The target was the bacterial S-adenosylmethionine decarboxylase proenzyme, the precursor of an enzyme of polyamine synthesis.

Target sequence: MNALGRQILVEFYHCNPRVLNDRDRIASAMGEAARLSGATVVEEVFHLFNPYGISGVVVIAESHLSIHTWPEYGYAAVDLFTCGEEILPEKAFEHLQKELGSESVSVMELKRGILEPKDKPLRHKPILPAEDTCGEAA

The site combined a helical face (E90, K91, F93, E94, Q97, K98), neighboring strands (V10, F12, E103 to V107, E109) and the loop residue S102. The binder was a nanobody, numbered sequentially rather than by an antibody scheme.

Starting sequence: QVQLVESGGGLVQPGGSLRLSCAASRSDISFHDVGWYRQAPGKERESVASHSNQGDTNYADSVKGRFTISRDNAKNTVYLQMNSLKPEDTAVYYCTTYSLLKHERSWGQGTQVTVSS

Initially, binder F31 in CDR1 lay against target F93, E94, Q97, V105 and V107, while CDR2 met the strand around target S106 and CDR3 reached target E90, F93, V107 and E109. Each candidate was compared with the parent, the best design up to that point. All structures and binding effects were computed, and none was tested experimentally.

## Candidate 1

The S27D, S30G, L101R and H103S variant showed greatly reduced predicted binding. It could not be placed reliably on the target. In the parent, CDR1 S30 and CDR3 H103 hydrogen-bonded to target Q97 and E109, and L101 touched target F93. Removing a hydrogen-bonding group or putting charge beside that ring may have been costly.

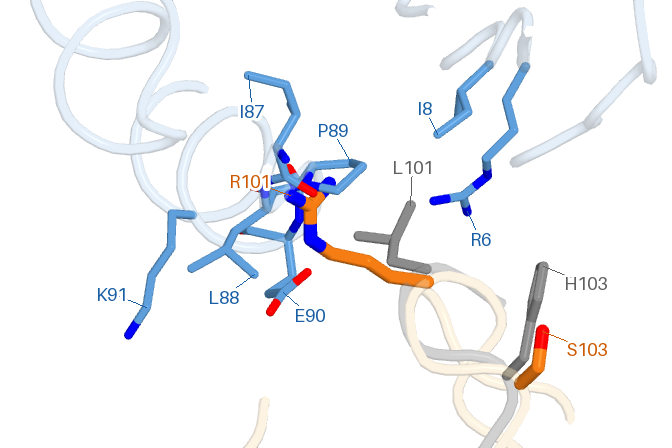
L101R and H103S overlaid on the parent's pose near target R6, I8 and E90, with old side chains gray, new ones orange and target residues blue. Here and below, any dashes link polar atoms that lie close in one sampled model; a bond that most other predictions lack is treated as absent in the text.

## Candidate 2

Modeling suggested that, upon S30I and L100I, the binder gained affinity. Binder I30 traded serine's hydrogen bond to target Q97 for packing against Q97, S104 and V105, plausibly burying more nonpolar surface. In CDR3, I100 kept the contact with target V107. Binder L101 also reached target I8, while N53 lost its bond to the target V105 backbone. This candidate became the parent.

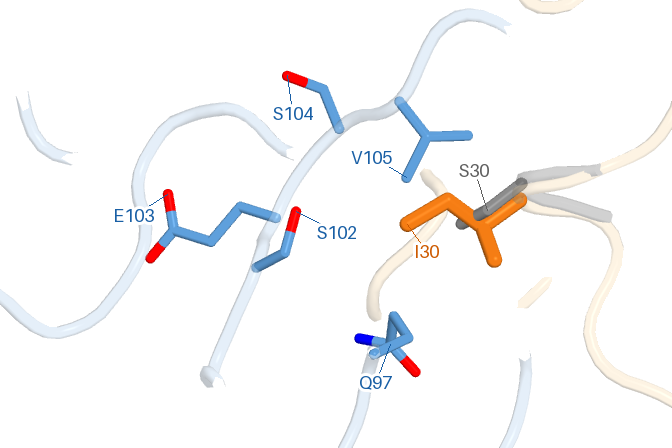
S30I beside target Q97, S104 and V105.

## Candidate 3

The F31V and L101G mutations were predicted to compromise affinity severely. No dependable pose emerged. Both shortened side chains that had touched target F93, so the hydrophobic center of the interface was probably left underfilled.

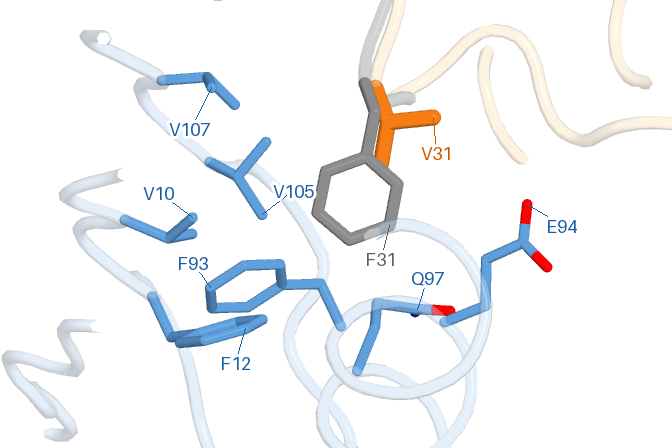
F31V superimposed on the parent's pose, with target F12, F93 and V107.

## Candidate 4

The F31W, N53A, N58D and K102R mutant looked like an improvement in the model. The larger ring of binder W31 kept phenylalanine's partners and added target V10. Binder R102 still touched target E90 and gained a salt bridge to E94, despite the like charge of nearby K91. In CDR2, A53 gave up a hydrogen bond to the target V107 backbone, and position 58 remained without steady contact.

Elsewhere, framework N73 gained a hydrogen bond to the target E103 backbone, while binder Q54 and L101 lost theirs to target S106 and R6. The ring and salt bridge were plausible contributors, though neither was isolated. All four mutations were carried forward.

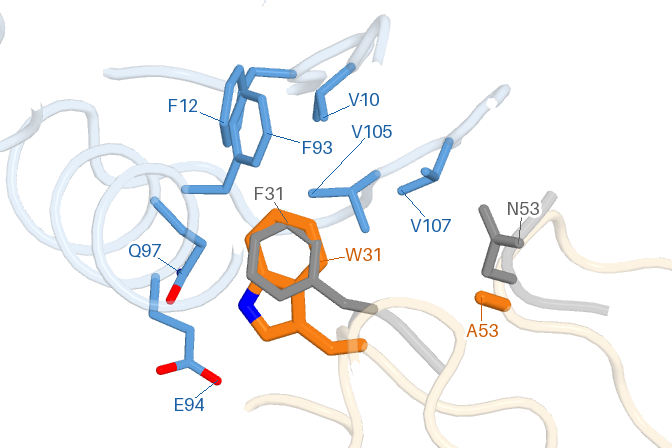
F31W and N53A with target V10, F12, F93 and V107.

## Candidate 5

With I30A and L101V, the candidate was predicted to be a much worse binder. Binder A30 only grazed the target strand, V101 lost leucine's contact with target V107, and the pose shifted. New hydrogen bonds to target R6 and V107 apparently did not compensate as binder W31 left target E94 and Q97 and binder D28 lost a salt bridge to target K98.

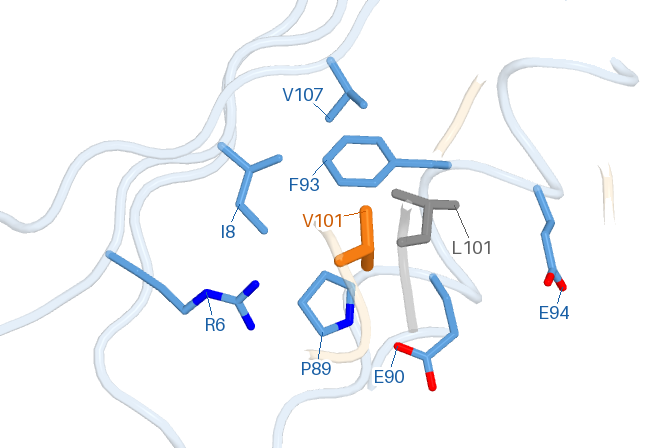
L101V among target R6, P89, E90 and F93.

## Candidate 6

The binder with R102Q and H103F was expected to bind far less tightly than the parent. Binder Q102 hydrogen-bonded to target E90 but lost the E94 salt bridge, and F103 could not replace histidine's hydrogen bond to target E109. Both changes plausibly weakened the pairing with these acidic residues.

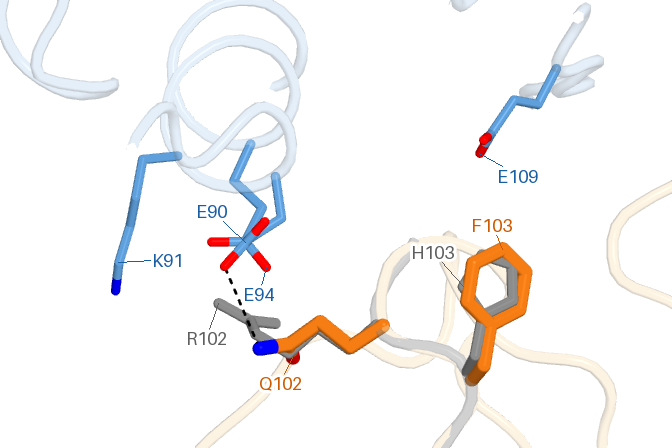
R102Q and H103F with target E90, K91, E94 and E109.

## Candidate 7

The I30F, A53G, I100E and R102Y variant showed sharply reduced binding in the prediction. Its placement was too uncertain to assign contacts. Possible liabilities included a carboxylate where binder I100 had met nonpolar target V107 and removal of the charge that paired with target E94.

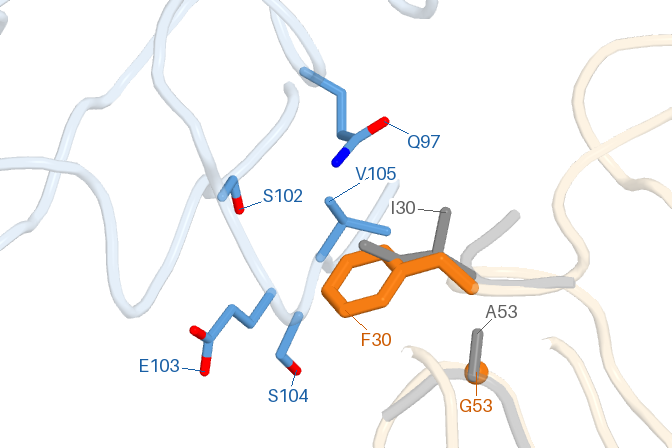
I30F and A53G laid over the parent's pose near target Q97, S104 and V105.

## Candidate 8

Modeling indicated that, upon W31F and R102E, the binder lost much of its affinity. No convincing complex was obtained. Phenylalanine had been accommodated at position 31 in earlier designs, so suspicion fell more on the charge reversal, which would set a glutamate against target E90 and E94.

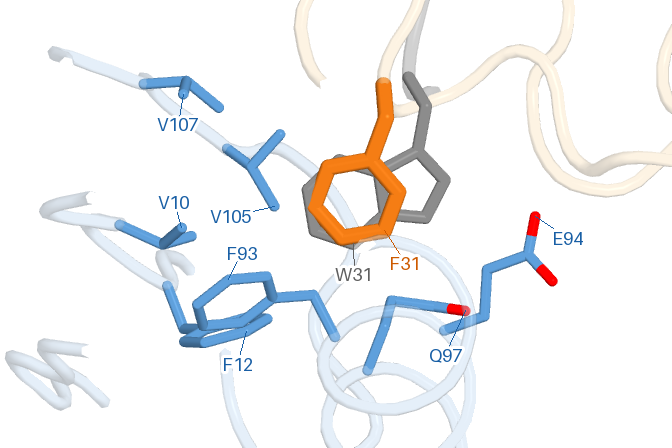
W31F with target V10, F12, F93 and V107.

## Candidate 9

The D56N and S99D mutations boosted predicted affinity. Neither binder position, in CDR2 and CDR3 respectively, touched the target steadily before or after, so the contacts did not explain the gain. This candidate became the parent.

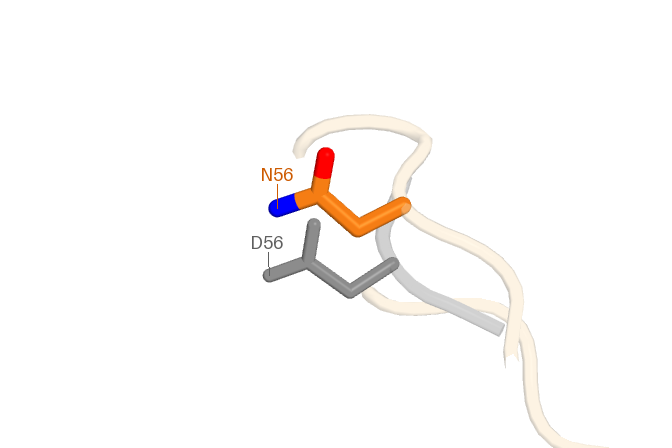
D56N, with no target residue near enough to be drawn.

## Candidate 10

The R102T and H103R mutant looked like a large step backward in the model. Binder R103 turned the hydrogen bond to target E109 into a salt bridge, but T102 kept only the contact with target E90. A bridge to E109 thus appeared to be no substitute for the one to E94, although arginine may itself have suited position 103 poorly.

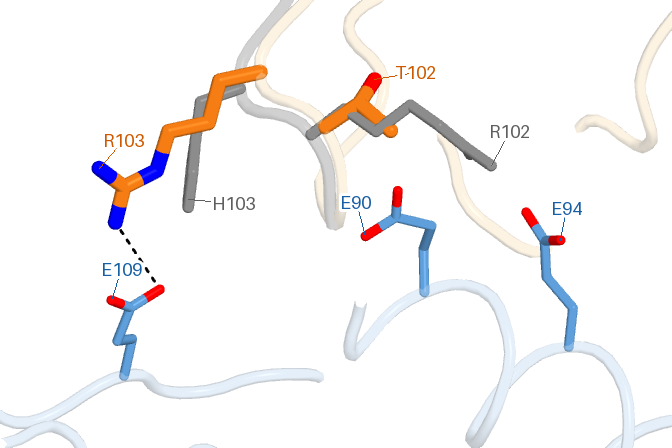
R102T and H103R with target E90, E94 and E109.

## Candidate 11

The combination of W31Y and I100V was computed to make a far poorer binder. It yielded no trustworthy pose. Tyrosine would bring a hydroxyl into the largely nonpolar patch that binder W31 had covered, and valine would offer target V107 less surface.

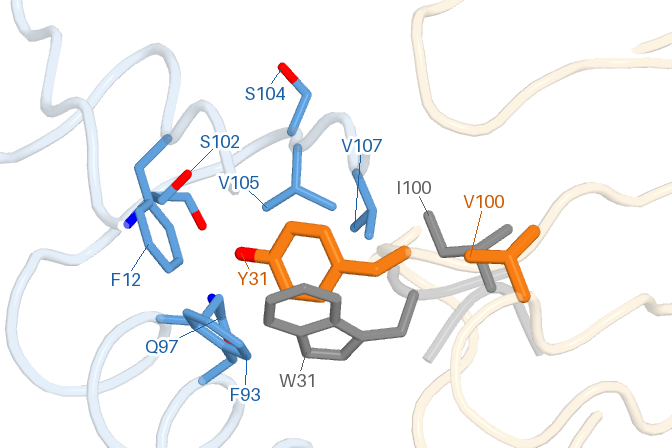
W31Y and I100V overlaid on the parent's pose near target F12, F93 and V107.

## Candidate 12

The binder with I30S, W31F, I100L and R102K, all reversions to starting residues, was expected to bind much more weakly than the parent. Binder F31 and L100 kept the same target partners. However, S30 touched only target Q97, K102 lacked the salt bridge to target E94, and L101 left target V107. Positive charge alone at position 102 therefore did not secure that bridge.

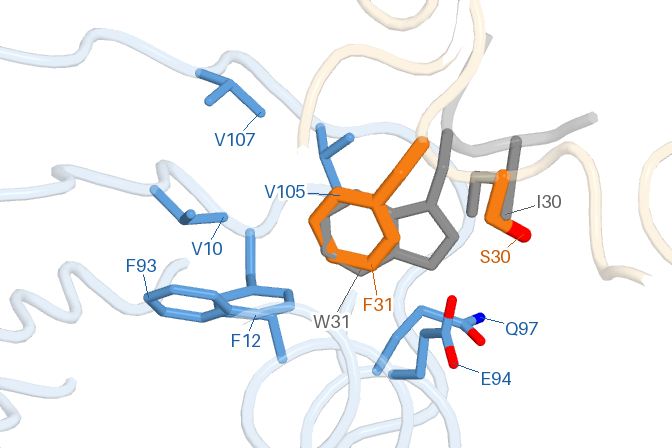
W31F and I30S with target F93, Q97, V105 and V107.

## Candidate 13

The I30E and L101Q variant showed a steep drop in predicted binding. The model could not settle on a pose. Polar groups replaced binder side chains that had lain against target V105, F93 and V107, and burying them would probably be unfavorable.

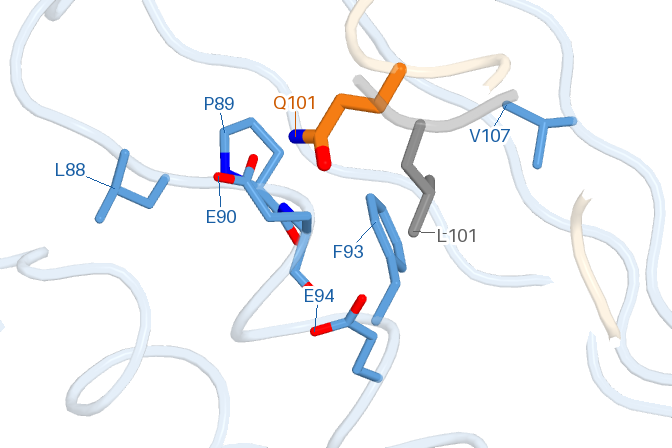
L101Q superimposed on the parent's pose beside target E90, F93 and V107.

## Candidate 14

Modeling suggested that, upon I30L and L101F, the binder lost a great deal of affinity. Binder L30 retained only target V105 among isoleucine's partners. F101 gained target I8 and P89 but left V107, and binder H103 lost its hydrogen bond to target E109. Since both replacements were hydrophobic, shape seemed to matter too.

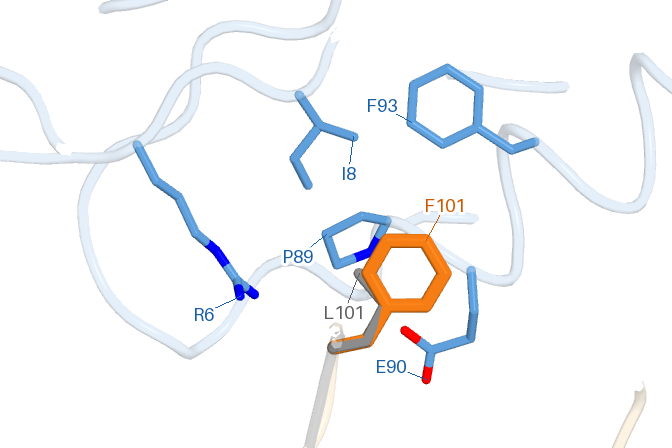
L101F near target I8, P89 and F93, with the parent laid onto the new pose.

## Candidate 15

The W31Y, I100M, R102A and H103T mutations were predicted to compromise affinity heavily. The binder's position remained unresolved. The set altered the residues covering target V107 and removed the side chains bonded to target E94 and E109, so no single cause could be assigned.

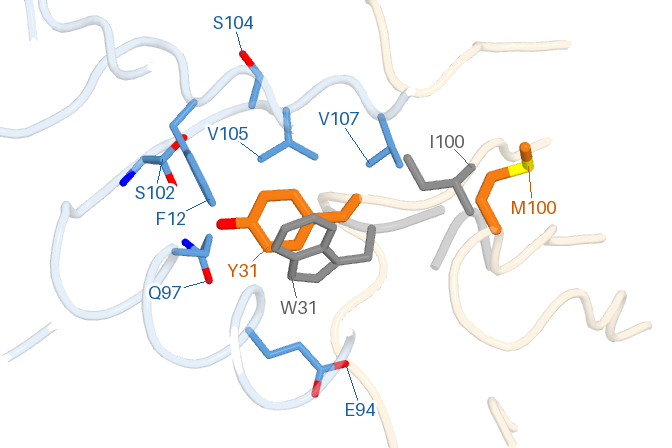
W31Y and I100M laid over the parent's pose near target F12, Q97 and V107.

## Candidate 16

The W31K, Q54Y, I100F and L101K mutant looked like a major setback in the prediction. No credible pose was found. Lysines at binder positions 31 and 101 would put charge against target F93, while the new rings might crowd target S106 and V107.

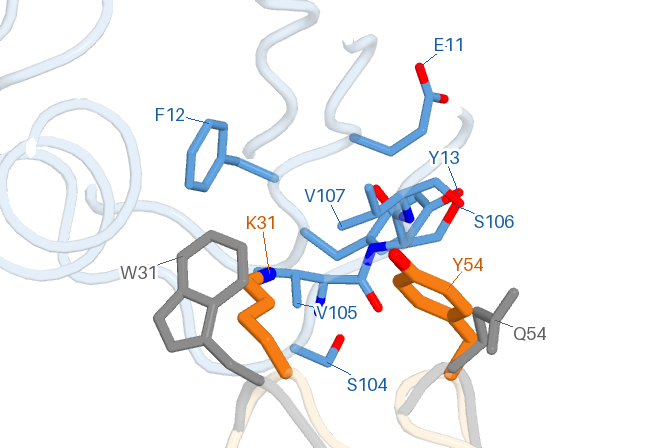
W31K and Q54Y overlaid on the parent's pose near target F12, S106 and V107.

## Candidate 17

With D28E, W31T, A53I and L101Y, the candidate was predicted to be a much weaker binder. It could not be positioned with confidence. Binder D28 and A53 had only brushed the target, so likelier causes were the loss of the W31 ring and a bulkier, more polar residue beside target F93.

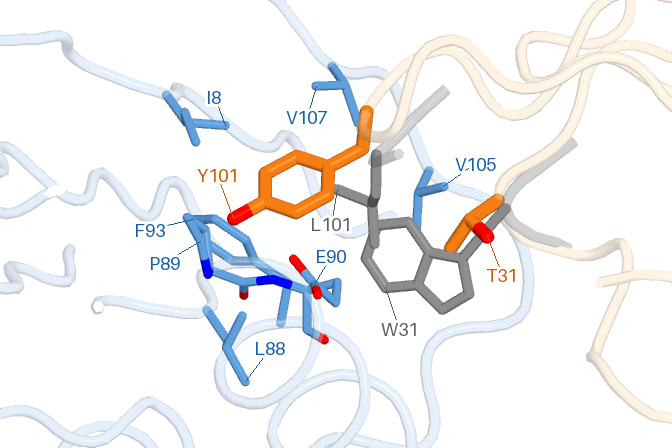
W31T and L101Y superimposed on the parent's pose near target I8, F93 and V107.

## Candidate 18

The binder with W31M and R102Q was expected to bind far less strongly than the parent. It gave no reliable complex. Flexible methionine would lack tryptophan's broad face for target F12 and F93, and neutral glutamine could not form the salt bridge to target E94.

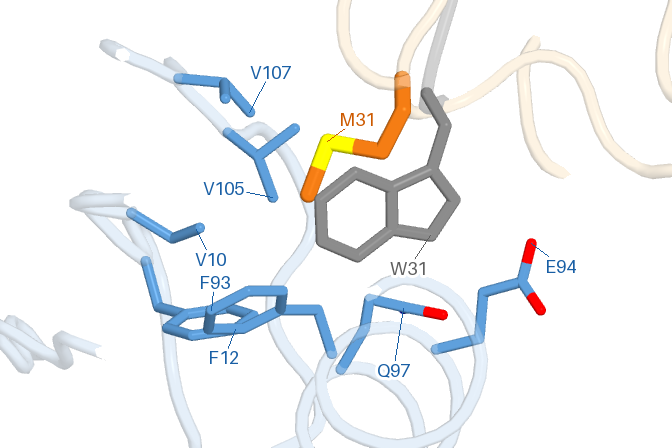
W31M laid over the parent's pose among target V10, F12, F93 and V107.

## What the predictions favored

The best design was candidate 9, carrying S30I, F31W, N53A, D56N, N58D, S99D, L100I and K102R. Its predicted binding was far better than that of the starting design, although the modeled interface was only moderately certain.

Final sequence: QVQLVESGGGLVQPGGSLRLSCAASRSDIIWHDVGWYRQAPGKERESVASHSAQGNTDYADSVKGRFTISRDNAKNTVYLQMNSLKPEDTAVYYCTTYDILRHERSWGQGTQVTVSS

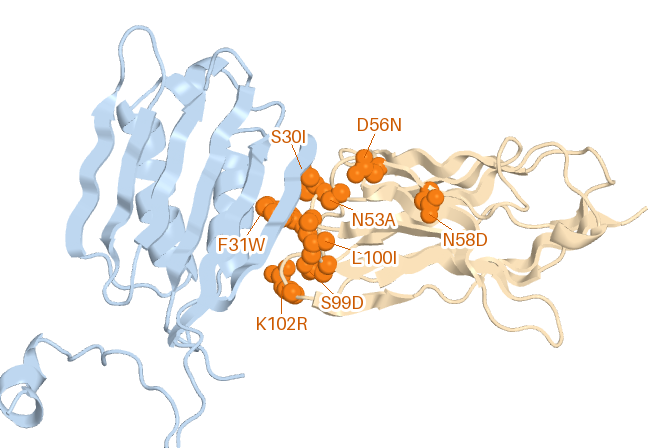
The final complex, with the target pale blue, the binder pale orange and side chains differing from the start as orange spheres.

Because mutations always came in groups, individual preferences remained inferences. The predictions favored a large aromatic residue, preferably tryptophan, at binder position 31, covering target V10, F12, F93, V105 and V107. Around it they favored aliphatic side chains of particular shape: I30 against target Q97 and E103 to V105, I100 against V107, and L101 against E90, F93 and V107. At the acidic edges, they favored binder R102 paired with target E94 and H103 with target E109, while binder Q54 and N73 added contacts to target S106 and the E103 backbone.

The modeled outcomes argued against shrinking the hydrophobic side chains, placing polar or charged groups among them, substituting rings at positions 30, 100 or 101, and giving up the arginine at position 102.